# Fitting a minibinder to a four-helix bundle

How does a small protein grip a surface where charged side chains, backbone groups and greasy patches lie side by side? Each polar group it covers gives up water and needs a new partner, while each nonpolar patch needs a matching shape. Our target, a four-helix bundle protein from Bacteroidota, poses this problem to a 67-residue minibinder.

Target sequence: MYIFSFEKLEVWQNARMFILDIYKLTSKFPSNELFGIASQIKRSASSIATNIAEGTSRNTSKDKAHFLTISYSSAMETLNHLIISKDLNYVSETDYVASREKIEKICNQINNLKKYYLSQQ

Starting binder: SEEDEELRERIDDLLAQMAQSDDYDKLEDLKEELLDAMDKLGVTENNDPFGRDVAKQVKQIYKFFLQ

Computed backbone of the complex, before any changes:
Amino acid sequence: MYIFSFEKLEVWQNARMFILDIYKLTSKFPSNELFGIASQIKRSASSIATNIAEGTSRNTSKDKAHFLTISYSSAMETLNHLIISKDLNYVSETDYVASREKIEKICNQINNLKKYYLSQQ
Amino acid sequence: SEEDEELRERIDDLLAQMAQSDDYDKLEDLKEELLDAMDKLGVTENNDPFGRDVAKQVKQIYKFFLQ
Repeated sequence: MYIFSFEKLEVWQNARMFILDIYKLTSKFPSNELFGIASQIKRSASSIATNIAEGTSRNTSKDKAHFLTISYSSAMETLNHLIISKDLNYVSETDYVASREKIEKICNQINNLKKYYLSQQ
Repeated sequence: SEEDEELRERIDDLLAQMAQSDDYDKLEDLKEELLDAMDKLGVTENNDPFGRDVAKQVKQIYKFFLQ
């Protein structure tokens, strides 16, 4: 089976696993949030991985870096929703800290890869 | 050749994997794989423009890693 370039990136693998964590967390949210913050955080978390994957298909380093910028922005949107979910008591302190640490690692790896692509310009 | 194109694609993938790395031991392991692919392709910094470009990118990746 052919393995595409984005599948080999640890940052994408981490983003993929983080999406699964978000789906597990949001399954415990009140049902009145199903189309509210639960939907919003799942969307923004999914966009982290989607934009990493799309960037690998682009032809220029500038375009690759652009999609990494969008992915980073999606991580910030996800962190915002996570903080609010913690404030609303939908997410435990333990789950909040663990999820925040995963966002921080993903963001660091995105930044490293983005600097690499920008240095090729 | 088809094998050469596969090796160049593998090298490009390895460079991206090295660039996103935040673990020195993993970075060193990936560099060993990169050097093996370069050897199979028959290119070095001194004998081919592609080999020179790869060497430049590896140096840049390590420079960023140490910041």

Nothing here has been tested at the bench, so every structure and every change in binding is a prediction. Each candidate makes one or more replacements in the current lead, the best binder so far.

## 1. L15V, S21N and D22A

Do L15V, S21N and D22A improve predicted binding, or are they a liability? They are a severe liability. In the starting binder, Leu15 grazes target Tyr116, while the loop's Ser21 backbone hydrogen-bonds to target Asn112 and Asp22 pairs with target Lys105. The candidate cannot be placed reliably, so losing that salt bridge is only a possible cause.

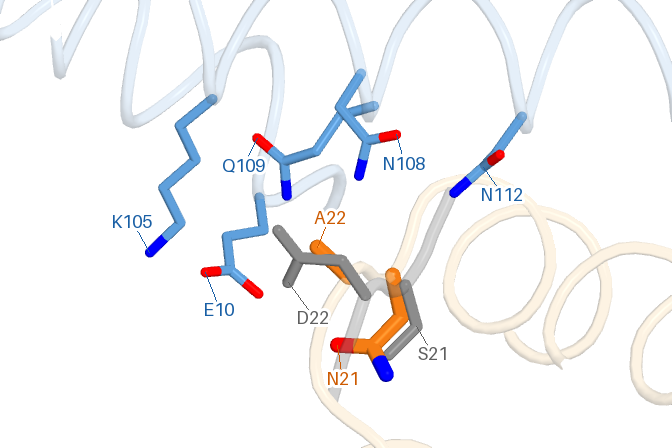
D22A and S21N near target Lys105 and Asn112, with old side chains gray, new ones orange and target residues blue. Here and below, any dashes link polar atoms that lie close in one sampled model; the text counts only contacts that most of the models share.

## 2. F64L

Suppose F64L were present: would we expect a poorer binder? No, a better one. On the binder's third helix, Phe64 rests against target Lys115, Tyr116 and Ser119. Leucine keeps the first two contacts, and its smaller, nonaromatic shape may fit them more comfortably. F64L joins the current lead.

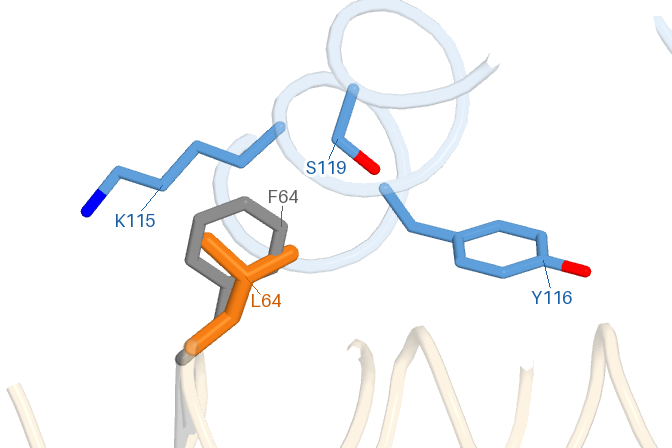
F64L beside target Lys115, Tyr116 and Ser119.

## 3. Q20H

Does Q20H hurt modelled binding? Yes, badly. Gln20, on the binder's first helix, lies against target Glu10 and Leu113 and hydrogen-bonds to the Val11 backbone. Histidine adds contacts, including a bond to the target's Glu10 backbone, but binder Ser21 loses its bond to target Asn112. Accommodating the rigid ring may disturb the adjoining loop.

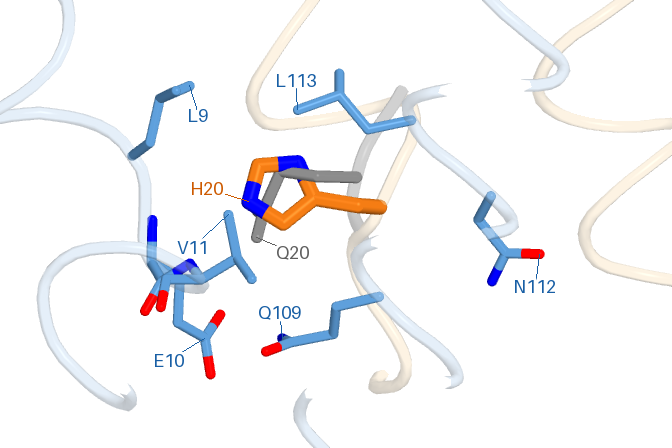
Q20H among target Glu10, Val11, Asn112 and Leu113.

## 4. D22E, K56M and Q60A

Does the candidate with D22E, K56M and Q60A show higher predicted affinity than the current lead? No, far lower. The longer Glu22 still touches target Lys105 but forms no salt bridge. On the binder's third helix, Met56 and Ala60 give up a faint contact with target Gln121 and packing against Ser119, respectively. Binder Ser21 also loses its backbone bond, and we cannot separate these costs.

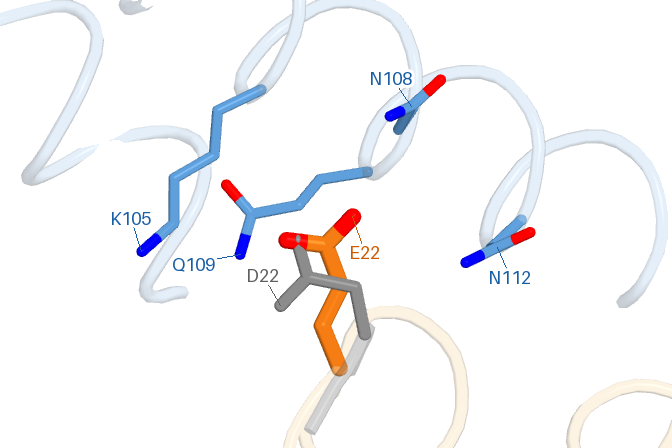
D22E near target Lys105 and Gln109.

## 5. S21Q, K26I and Q60R

Are S21Q, K26I and Q60R an asset or a liability? A large liability, by prediction. Gln21 adds a hydrogen bond to target Glu10, and Arg60 still meets target Ser119. However, Ile26 on the binder's second helix cannot keep lysine's salt bridge to Glu10, a plausible cause that this combination does not isolate.

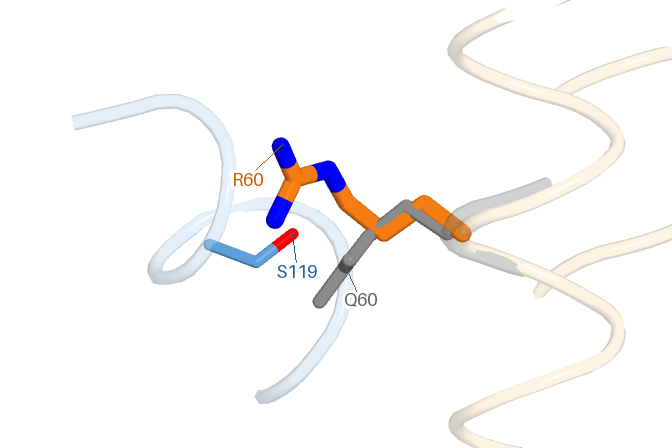
Q60R beside target Ser119.

## 6. Q20S

Suppose the binder carried Q20S: would its computed binding be poorer? Yes, much poorer. Serine touches target Val11 and Leu113 but seems too short to reach the backbone as glutamine does. The bond from binder Ser21 to target Asn112 disappears too.

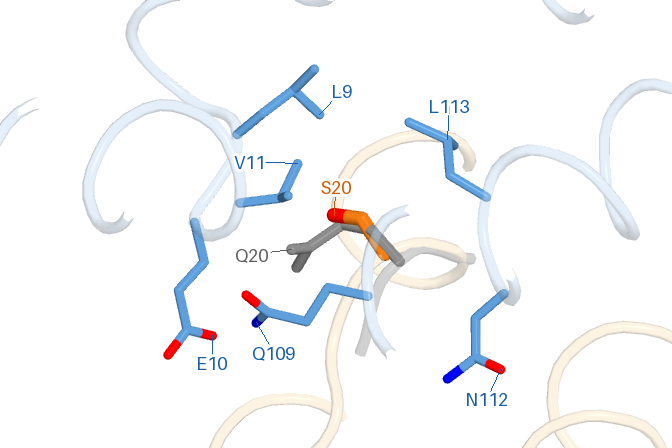
Q20S near target Val11, Asn112 and Leu113.

## 7. D13Y

Does D13Y harm predicted binding? Yes, severely. Asp13, on the binder's first helix, hydrogen-bonds to target Ser5 and forms a salt bridge with target Lys8. No dependable arrangement emerges with tyrosine, whose bulky, neutral ring is probably a poor substitute for a compact carboxylate.

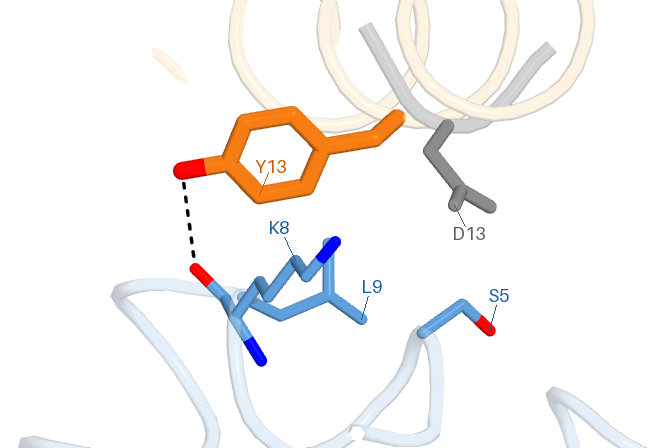
D13Y beside target Ser5 and Lys8.

## 8. Q20E

Does Q20E enhance modelled affinity over the current lead? Yes, it does. Glutamate keeps glutamine's bond to the target's Val11 backbone, adds one to the Glu10 backbone, and bonds through its own backbone to target Asn112. Its packing shifts from target Leu113 to Leu9.

Why would an acid suit a place beside the acidic Glu10? A target helix begins here, and exposed backbone NH groups at helix starts welcome negative charge, which may outweigh the repulsion. Q20E is carried forward with F64L.

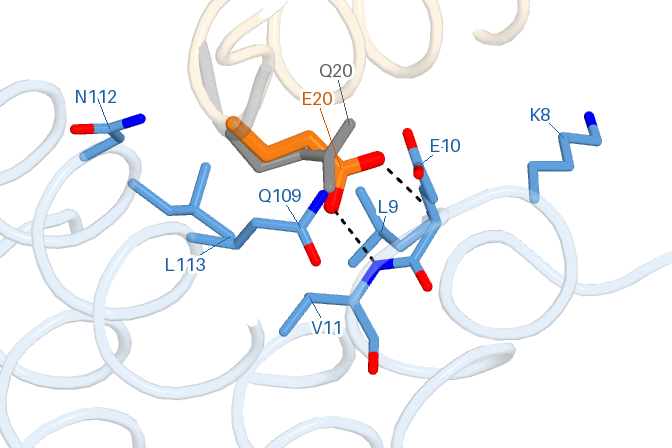
Q20E among target Leu9, Glu10, Val11 and Asn112.

## 9. E9D

Does E9D improve expected binding, or weaken it? Neither; it is about neutral and is not kept. Shortening this acid on the binder's first helix removes its hydrogen bond to target Tyr2, suggesting that the bond is worth little.

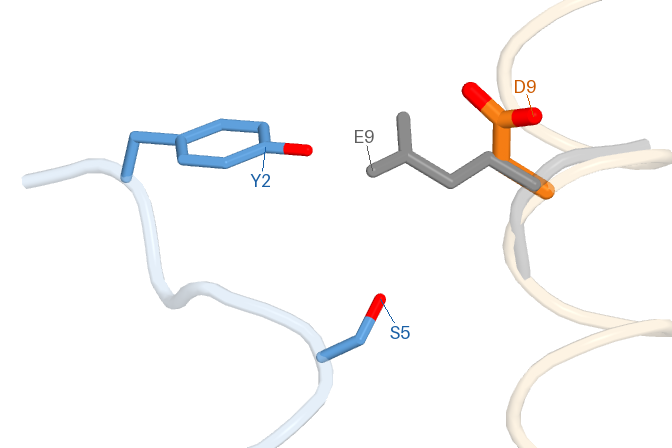
E9D near target Tyr2 and Ser5.

## 10. E20K

With E20K, would we predict a poorer binder? Yes, a far poorer one, with no trustworthy placement on the target. Lysine reverses the charge and cannot accept the hydrogen bonds that glutamate takes from the target backbone, which fits our reading of that site.

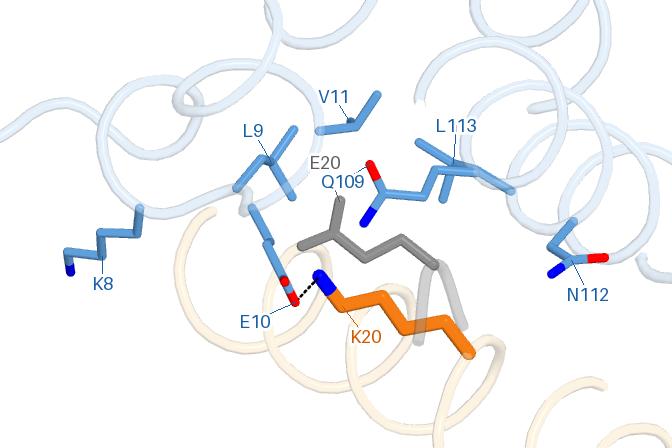
E20K near target Glu10 and Val11.

## 11. A16P, E20A and L64N

Do A16P, E20A and L64N hurt computed binding? Yes, greatly. Ala20 touches target Leu113 but loses glutamate's hydrogen bonds, and polar Asn64 only brushes target Lys115 and Tyr116. Pro16, like the alanine before it, hardly meets the target. Suspicion falls on binder positions 20 and 64, though neither is changed alone here.

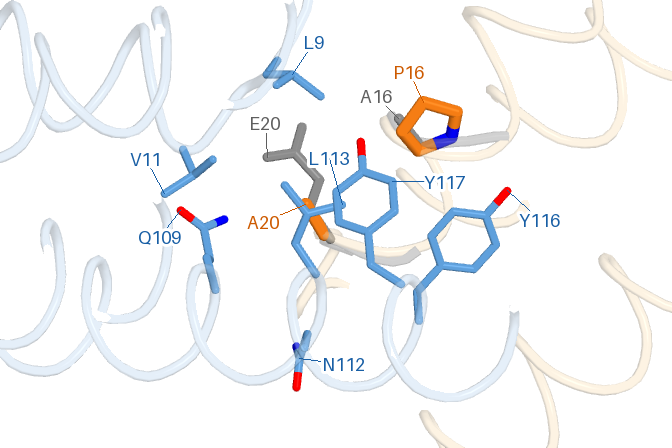
E20A and A16P near target Leu9, Val11 and Leu113.

## 12. A16V

Does the A16V candidate show greater predicted affinity than the current lead? No, it is comparable. On the binder's first helix, Ala16 skims target Leu9, Leu113 and Tyr117, whereas valine settles against Leu9. The extra packing brings no evident benefit, so alanine stays.

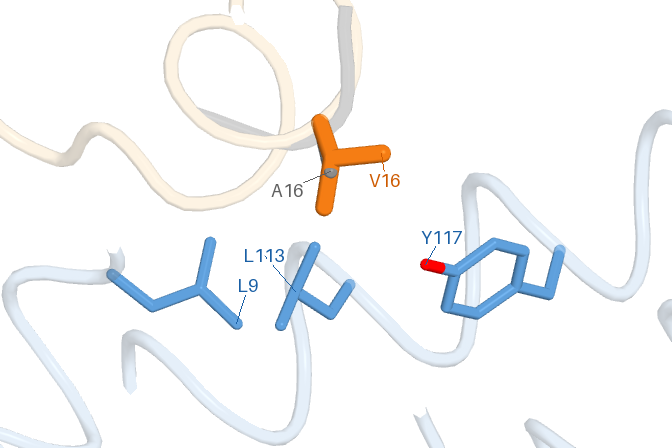
A16V beside target Leu9, Leu113 and Tyr117.

## 13. L64V

Is L64V a help or a hindrance to modelled binding? A hindrance. Leucine nestles against target Lys115 and Tyr116, while valine, one carbon shorter, scarcely reaches Lys115. Binder Glu20 also loses its bond to target Asn112, and binder Gln60 leaves target Ser119. Reach seems to matter as well as greasiness.

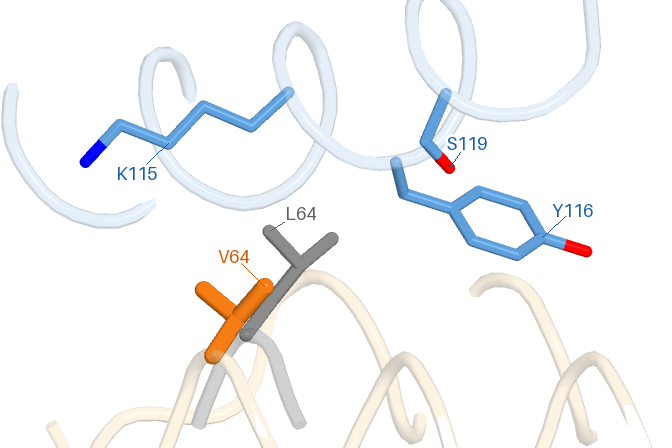
L64V near target Lys115, Tyr116 and Ser119.

## 14. D13W

Suppose we had D13W: would predicted binding suffer? Yes, heavily. Tryptophan leans on target Lys8 but supplies neither aspartate's salt bridge to it nor the hydrogen bond to target Ser5. As with tyrosine, aromatic surface apparently cannot repay the lost polar pairing.

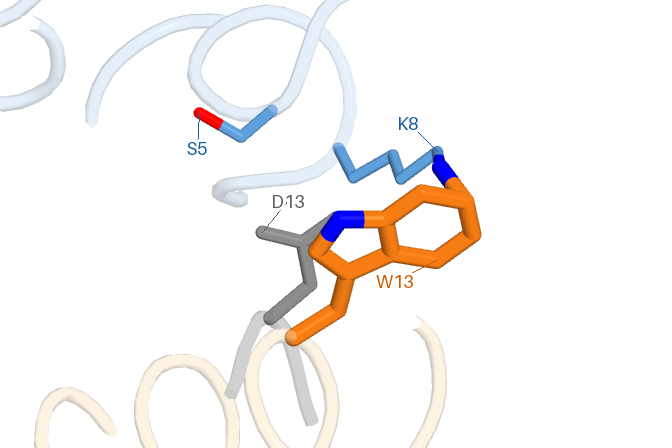
D13W beside target Ser5 and Lys8.

## 15. A19M, K26A and L64I

Do A19M, K26A and L64I damage expected binding? Yes, drastically, and no credible complex is available to explain it. In the current lead, Ala19 and Leu64 touch target Tyr116, and Lys26 pairs with target Glu10. Crowding by methionine, the missing charge or isoleucine's different branching could each contribute.

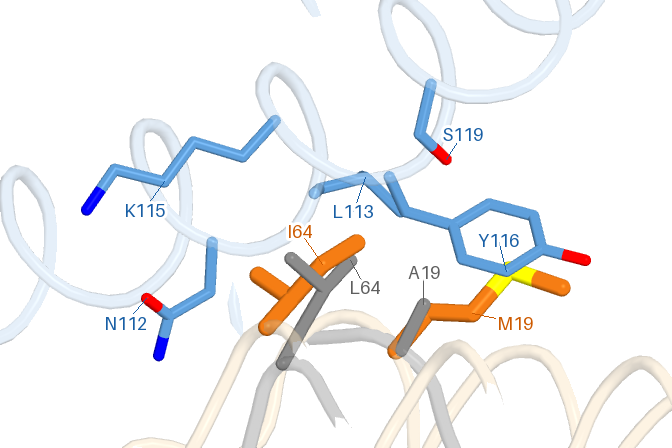
L64I and A19M around target Lys115 and Tyr116.

## 16. A16L, A19Y and I61F

Do A16L, A19Y and I61F raise computed affinity above the current lead's? No, it falls sharply. Binder Ala19 and Ile61 already sit against target Tyr116, with binder Ala16 near target Leu113. Enlarging all three may overfill the interface, but the candidate's placement is too uncertain to confirm that.

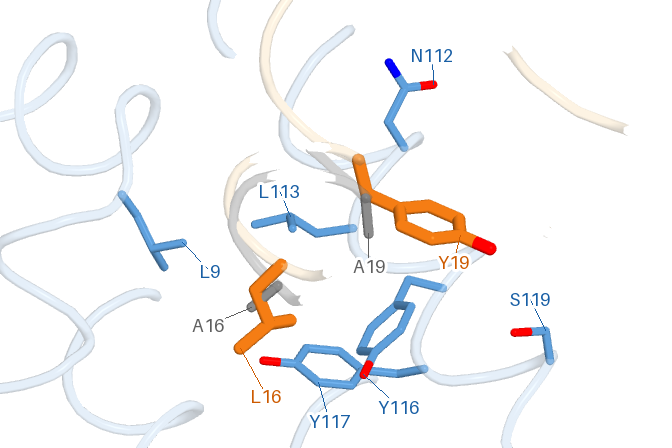
A16L and A19Y near target Leu9, Leu113 and Tyr116.

## 17. A16P, Q17M and Q57K

Do A16P, Q17M and Q57K improve predicted binding, or are they a liability? They improve it, and all three are kept. Pro16 remains in faint contact, and Met17 lies against target Lys8 as glutamine does. On the binder's third helix, Lys57 exchanges a hydrogen bond to target Tyr116 for packing against it.

Nonpolar contact may help, yet binder Arg10 now approaches the like-charged target Lys8, and binder Asp13 loses packing with target Ser5. The contacts do not clearly explain the gain, and no single replacement earns the credit.

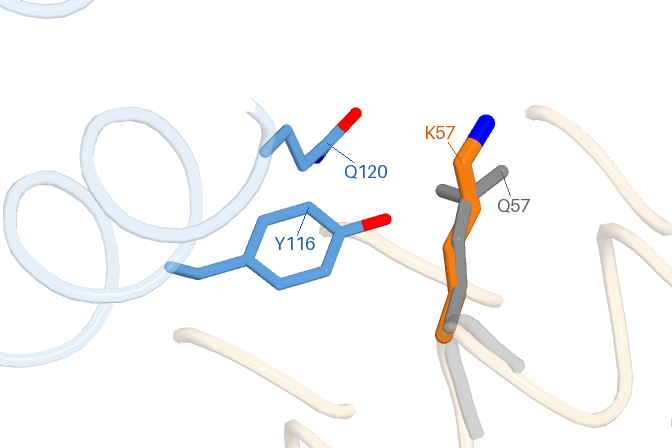
Q57K beside target Tyr116 and Gln120.

## What does this target want?

The best design overall carries A16P, Q17M, Q20E, Q57K and F64L. Its interface is confidently modelled, and it is predicted to bind far better than the starting binder.

Final binder: SEEDEELRERIDDLLPMMAESDDYDKLEDLKEELLDAMDKLGVTENNDPFGRDVAKKVKQIYKLFLQ

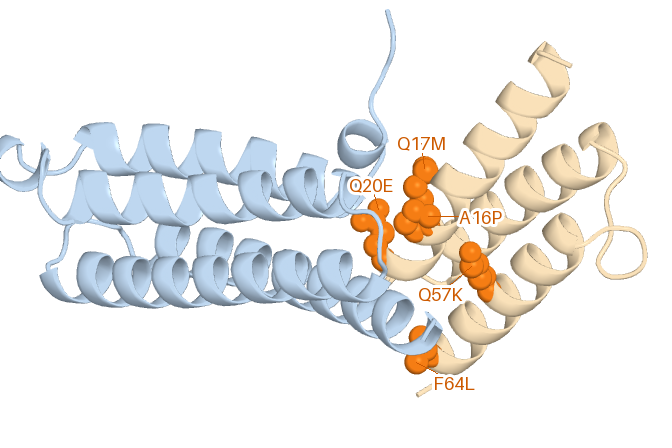
The final complex, with the target pale blue, the binder pale orange and side chains that differ from the start as orange spheres.

The predictions favor two acids on the binder's first helix: Asp13 for target Ser5 and Lys8, and Glu20 for the backbone of target Glu10 and Val11. At binder position 64, facing target Lys115 and Tyr116, they prefer leucine to either phenylalanine or valine. Binder positions 9 and 16 tolerate some change.

With less certainty, because the evidence comes from combined replacements, they favor keeping binder Asp22 and Lys26 paired with target Lys105 and Glu10, keeping binder Ala19 and Ile61 against target Tyr116, and adopting Pro16, Met17 and Lys57 as a set. They argue against aromatic rings at binder position 13, against histidine, serine or lysine at position 20, and against adding bulk at several places around target Tyr116 at once.